The target is a DUF3024 family protein from Paraperlucidibaca, and the sequence shown may represent one domain of it. Its site combines strands bearing hydrophobic and polar side chains with loops rich in acidic and other polar residues.

Target sequence: MMDSRLQTRVKDHLDVLMADIRPQPSERKNHDFSYRLSEALFIIEKQEPHENSDVITSTPLVKVLHLEEPEAWALYVLNDESNWQAYETTSTAADLAQALVAVRSIIASKASEQLIGDNV

Starting design, a helical minibinder of 94 residues: NRRELAEEVQDLLFEIYMLPDEEQDETMEELLRELGIDPEEIQGYSEEEIEALQEEVFEILDELGFIPKQRRQVFALIKKYIRRERRRRRRRRQ

All structures and binding changes described here are computational predictions, not experimental observations. Each variant adds one mutation to the reference, the best design up to that point, and is compared with it.

## Variant 1: position 77

In this binder, L to H at position 77 is predicted to reduce binding sharply. In the reference, L77 lies in helix 5 and rests against target S82. The variant yields no reliable bound arrangement, so its contacts cannot be read. A polar ring may be a poor substitute for the aliphatic side chain against this strand.

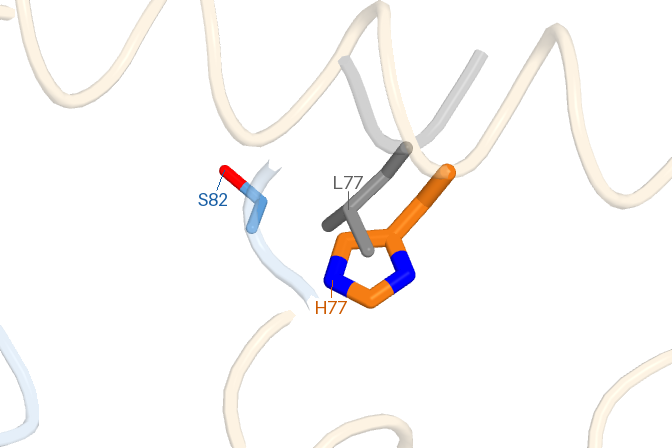
L to H at position 77 near target S82, with the old side chain in gray, the new one in orange and target residues in blue. Only one of the repeated predictions is pictured each time, with dashes for its possible hydrogen bonds; the text counts only contacts that most of the models share.

## Variant 2: position 80

The mutation K to Y at position 80 is classed as strongly affinity-reducing in the prediction. Binder K80, also in helix 5, hydrogen-bonds to the backbone of target S82 and both bonds to and lies against N83. With tyrosine, the binder cannot be placed with confidence. The rigid ring probably cannot reproduce the bonds of a flexible, amine-tipped chain.

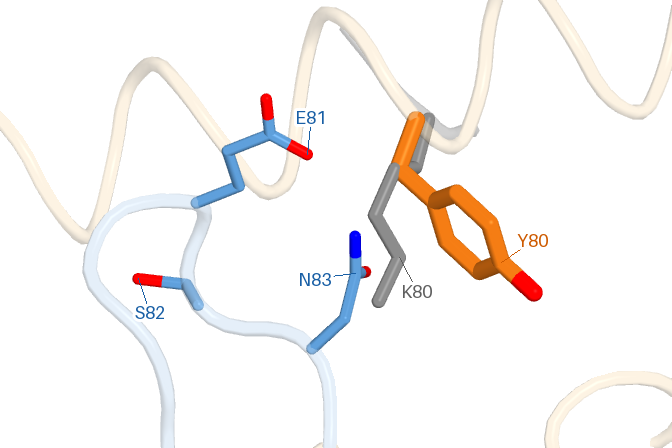
K to Y at position 80, with target E81, S82 and N83.

## Variant 3: position 76

Modelling places A to H at position 76 about level with the reference. Binder A76, in helix 5, touches target E81. Histidine keeps this contact and adds a hydrogen bond to the backbone of target D80. The loop thus appears to accommodate a larger side chain, although the added bond brings no clear benefit.

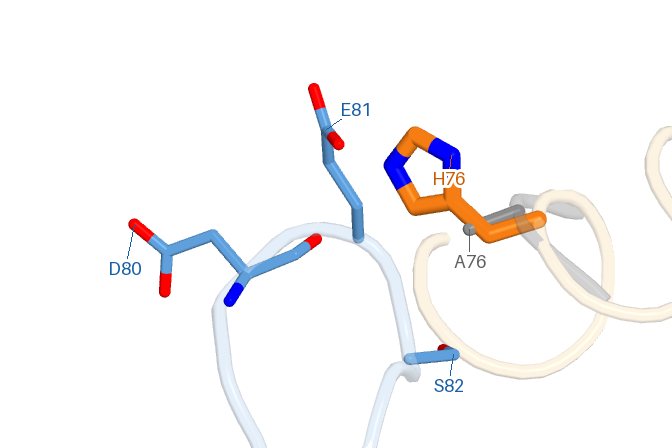
A to H at position 76, with target D80, E81 and S82.

## Variant 4: position 17

Checked in silico, Y to L at position 17 looks like a large downgrade. Binder Y17 projects from helix 1 onto target P60, L78 and W84, and forms a backbone hydrogen bond with W84. Leucine leaves the complex without a dependable pose. Hydrophobicity alone seems insufficient, and the patch may require the reach and flat face of tyrosine.

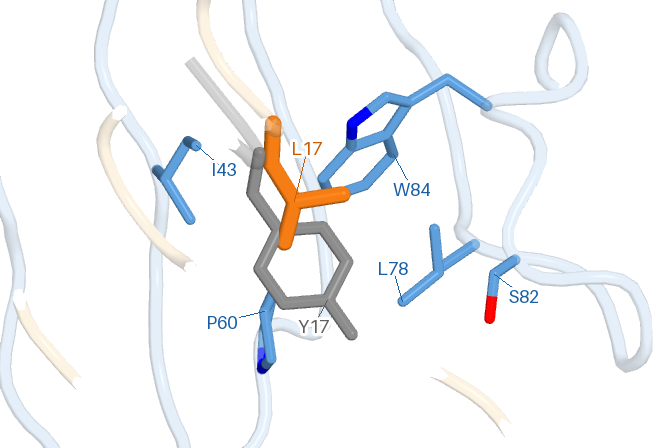
Y to L at position 17, with target I43, P60, L78, S82 and W84.

## Variant 5: position 66

With F to D at position 66, the binder likely ranks far below the reference. F66 sits in the binder loop before helix 5 and covers target T57, whereas aspartate makes no persistent contact. The pose shifts: binder Q10 loses target T57 and its bond to the S58 backbone, and binder Y17 loses target L78. The ring may therefore help hold helix 1 in register.

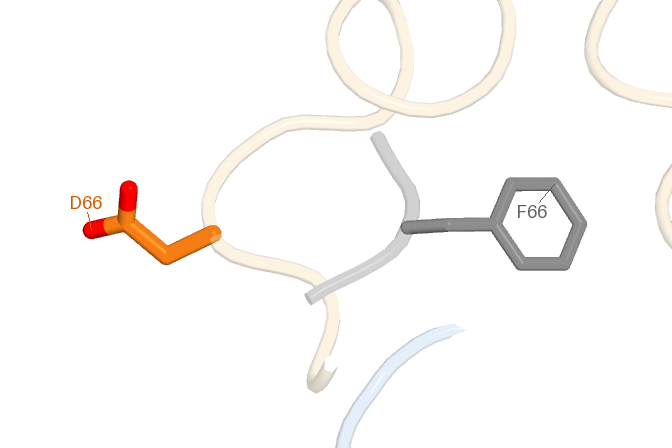
F to D at position 66, with the old binder overlaid on the new pose and no target residue near enough to be drawn.

## Variant 6: position 62

In this binder, D to L at position 62 is expected to weaken binding greatly. Binder D62, in helix 4, hydrogen-bonds to target H50, which a leucine side chain cannot do. No trustworthy complex emerges for the variant, leaving open whether the cause is the missing bond or a hydrophobic group in a polar setting.

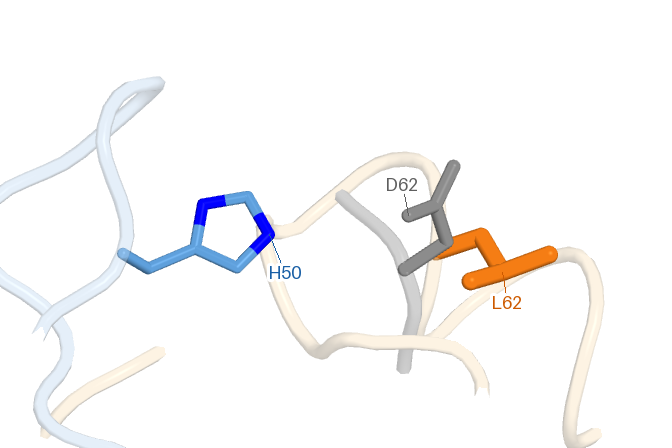
D to L at position 62, with target H50.

## Variant 7: position 14

The predicted classification of F to M at position 14 is affinity-enhancing. In helix 1, F14 leans on target R36. Methionine retains R36 and also reaches target P60, while binder M18 gains contact with R36. A flexible chain plausibly follows this strand surface better than a rigid ring. The mutation is carried forward in the new reference.

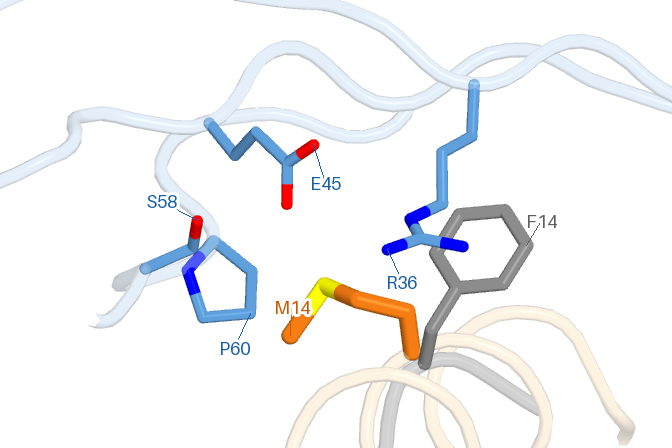
F to M at position 14, with target R36, E45, S58 and P60.

## Variant 8: position 2

The calculation puts R to E at position 2 roughly on a par with the reference. Binder R2, at the start of helix 1, only grazes target S53, D54 and V55, and glutamate has no lasting contact. Such a peripheral location probably explains why charge reversal is tolerated. The reference keeps R2.

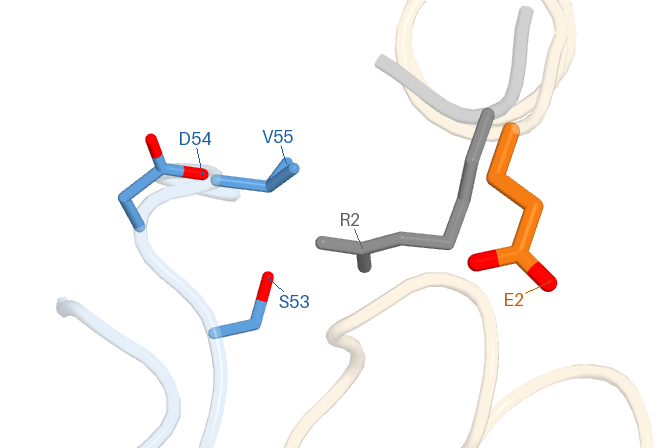
R to E at position 2, with target S53, D54 and V55.

## Variant 9: position 18

In silico, M to E at position 18 appears to be a downgrade. Binder M18, in helix 1, spreads across target R36, L37, S38, L41 and I43. Glutamate forms a salt bridge with R36 but otherwise retains only I43. Binder M14 gains target E45, while binder Q70 loses a bond to the target S58 backbone. The ion pair apparently does not repay the lost coverage of a largely hydrophobic patch.

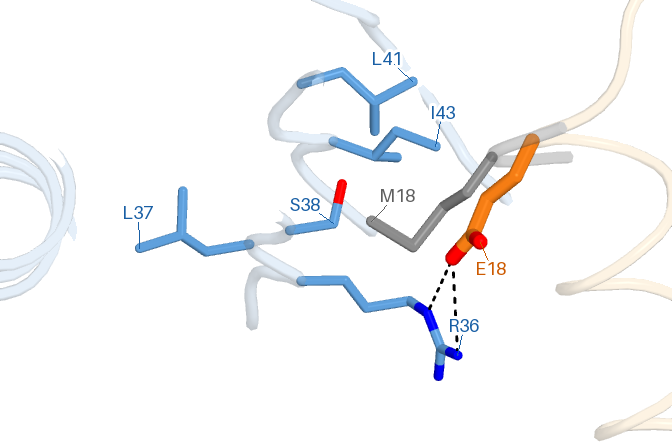
M to E at position 18, with target R36, L37, S38, L41 and I43.

## Variant 10: position 65

With G to L at position 65, the binder is expected to rank below the reference. G65, in the binder loop, makes a backbone hydrogen bond with target T57. With leucine, the backbone bond goes to target H50 instead, and the residue contacts H50 and V55. Binder D62 loses its bond to H50, and binder F66 leaves T57. The added bulk seems to displace a loop that glycine allows to sit closely.

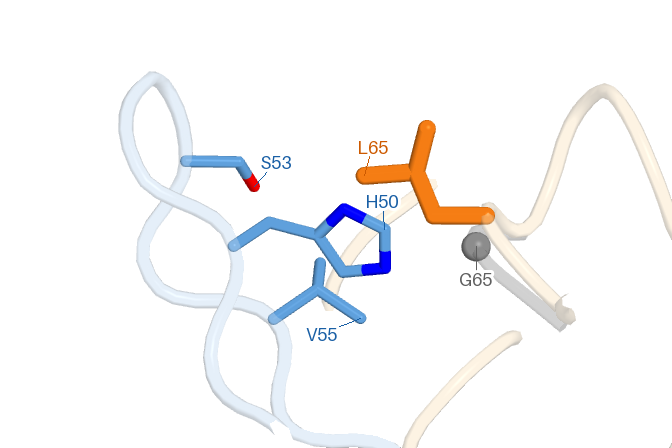
G to L at position 65, with target H50, S53 and V55.

## Variant 11: position 10

In this binder, Q to L at position 10 substantially lowers predicted binding. Binder Q10, in helix 1, lies against target T57 and S58 and hydrogen-bonds to the S58 backbone. Leucine merely touches S58. Binder A6 and M14 gain contacts with target V55 and S58, respectively, but the bonds from binder D62 to target H50 and binder Q70 to target T59 disappear. The strand backbone probably needs a polar partner here.

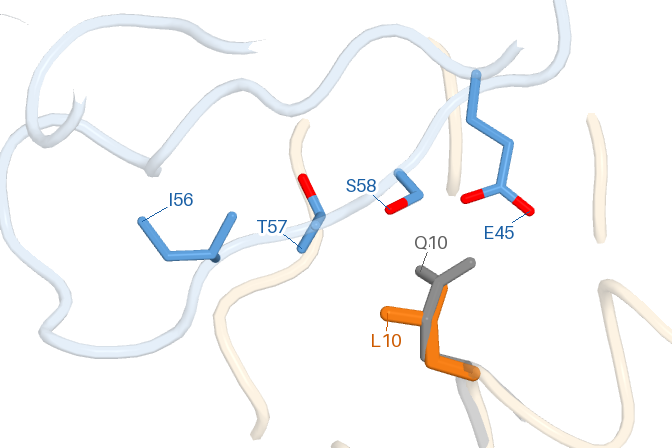
Q to L at position 10, with target E45, I56, T57 and S58.

## Variant 12: position 76

The mutation A to S at position 76 falls in the strongly affinity-reducing class, as computed. Serine touches target E81 just as alanine does. Further away, binder A6 gains target V55, while binder D62 and Q70 lose their bonds to target H50 and T59. The local contacts do not explain so large an effect.

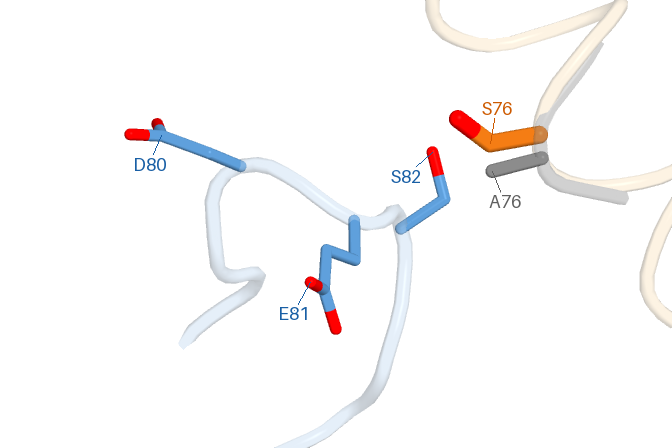
A to S at position 76, with target D80, E81 and S82.

## Variant 13: position 76

Modelling ranks A to V at position 76 far below the reference. Valine contacts target S82 as well as E81. Binder A6, M14 and F66 gain contacts with target V55, E45 and H50, respectively, and binder D62 loses its bond to H50. Since histidine is tolerated in the earlier background, size alone is an unlikely cause. Serine and valine both favor helices less than alanine does, which may contribute, but the contacts offer no clear explanation.

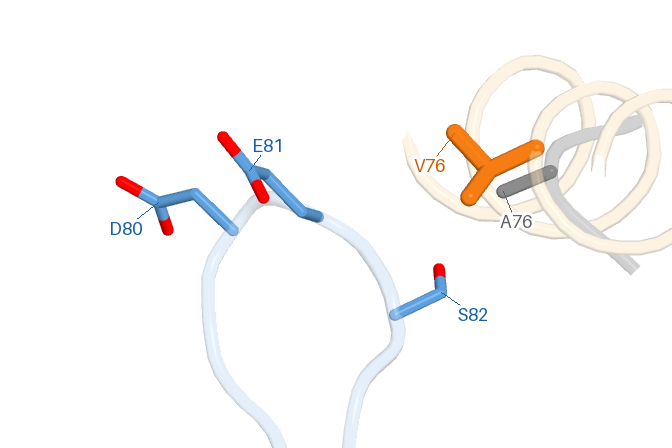
A to V at position 76, with target D80, E81 and S82.

## Variant 14: position 10

Evaluated computationally, Q to N at position 10 looks like an upgrade. Like glutamine, asparagine contacts target T57 and bonds to the S58 backbone, and it adds a further hydrogen bond to S58. Binder R3 and A6 settle onto target V55, and binder M14 reaches target E45. Binder Y17 no longer stacks against target W84, and the bond from binder D62 to target H50 is lost, so that bond appears dispensable. The shorter amide may seat helix 1 more closely while supplying the polarity that leucine lacks. The reference now carries M14 and N10.

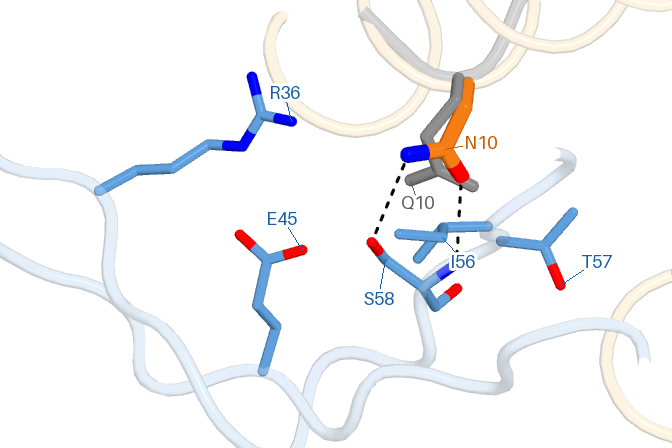
Q to N at position 10, with target R36, E45, I56, T57 and S58.

## Variant 15: position 66

With F to Y at position 66, the binder probably ranks beneath the reference. Tyrosine still covers target T57, and binder Q73 gains contacts with target N79 and D80. However, binder R3 loses target V55, binder I67 loses target E48, and binder Q70 loses its bond to the target S58 backbone. The hydroxyl finds no target partner and may nudge the loop. Together with the aspartate result, this suggests a preference for a nonpolar ring.

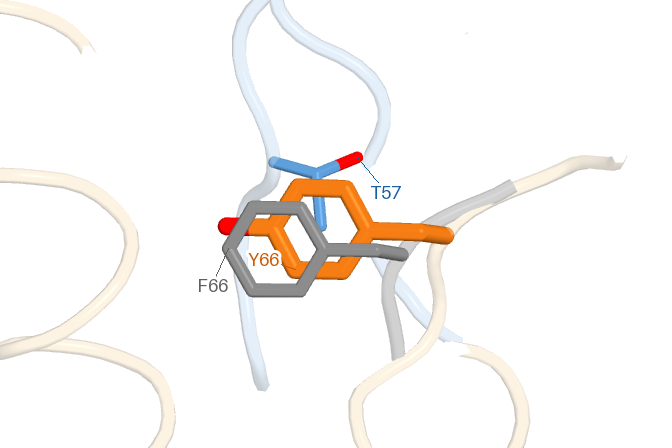
F to Y at position 66, with target T57.

## Variant 16: position 73

In this binder, Q to L at position 73 is predicted to boost binding. Binder Q73, in helix 5, contributes only a backbone hydrogen bond with target S82. Leucine preserves it and packs against target L78 and D80. Binder Y17 gains a bond to target S82, and binder Q70 and K80 gain packing against target T57 and N83, although Q70 loses its bond to the S58 backbone. Leucine likely extends the hydrophobic cluster around target L78. The mutation is retained.

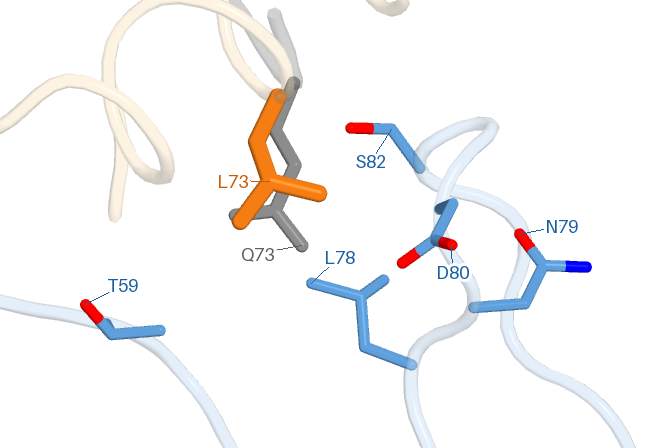
Q to L at position 73, with target T59, L78, N79, D80 and S82.

## Final design and target preferences

The best design is variant 16, which combines F to M at position 14, Q to N at position 10 and Q to L at position 73. It is predicted to bind far better than the starting design, with a confidently modelled interface.

Final sequence: NRRELAEEVNDLLMEIYMLPDEEQDETMEELLRELGIDPEEIQGYSEEEIEALQEEVFEILDELGFIPKQRRLVFALIKKYIRRERRRRRRRRQ

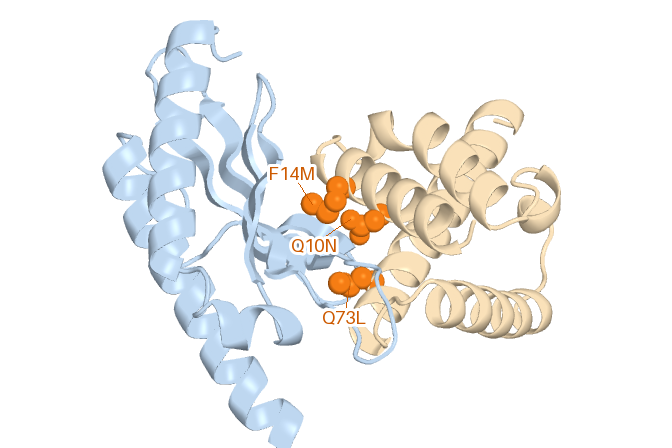
The whole final complex, with the target in pale blue, the binder in pale orange and the side chains that differ from the start as orange spheres.

Along binder helix 1, the predictions favor a short amide at position 10 to bond with target S58, flexible hydrophobic chains at 14 and 18 over target R36, P60, L41 and I43, and tyrosine at 17 against target P60 and L78. Binder D11 keeps a salt bridge with target R36, though it is not varied. In the binder loop, they favor glycine at 65 and phenylalanine at 66 beside target T57. In helix 5, they favor leucine at 73 against target L78, alanine at 76 (with histidine tolerated), leucine at 77 and lysine at 80 along target S82 and N83.

The predictions argue against leucine at binder positions 10, 17, 62 and 65, acidic residues at 18 and 66, tyrosine at 66 and 80, histidine at 77, and serine or valine at 76. Overall, they favor close hydrophobic packing that preserves hydrogen bonds to the target's strands, while a new bond or salt bridge alone does not ensure a gain.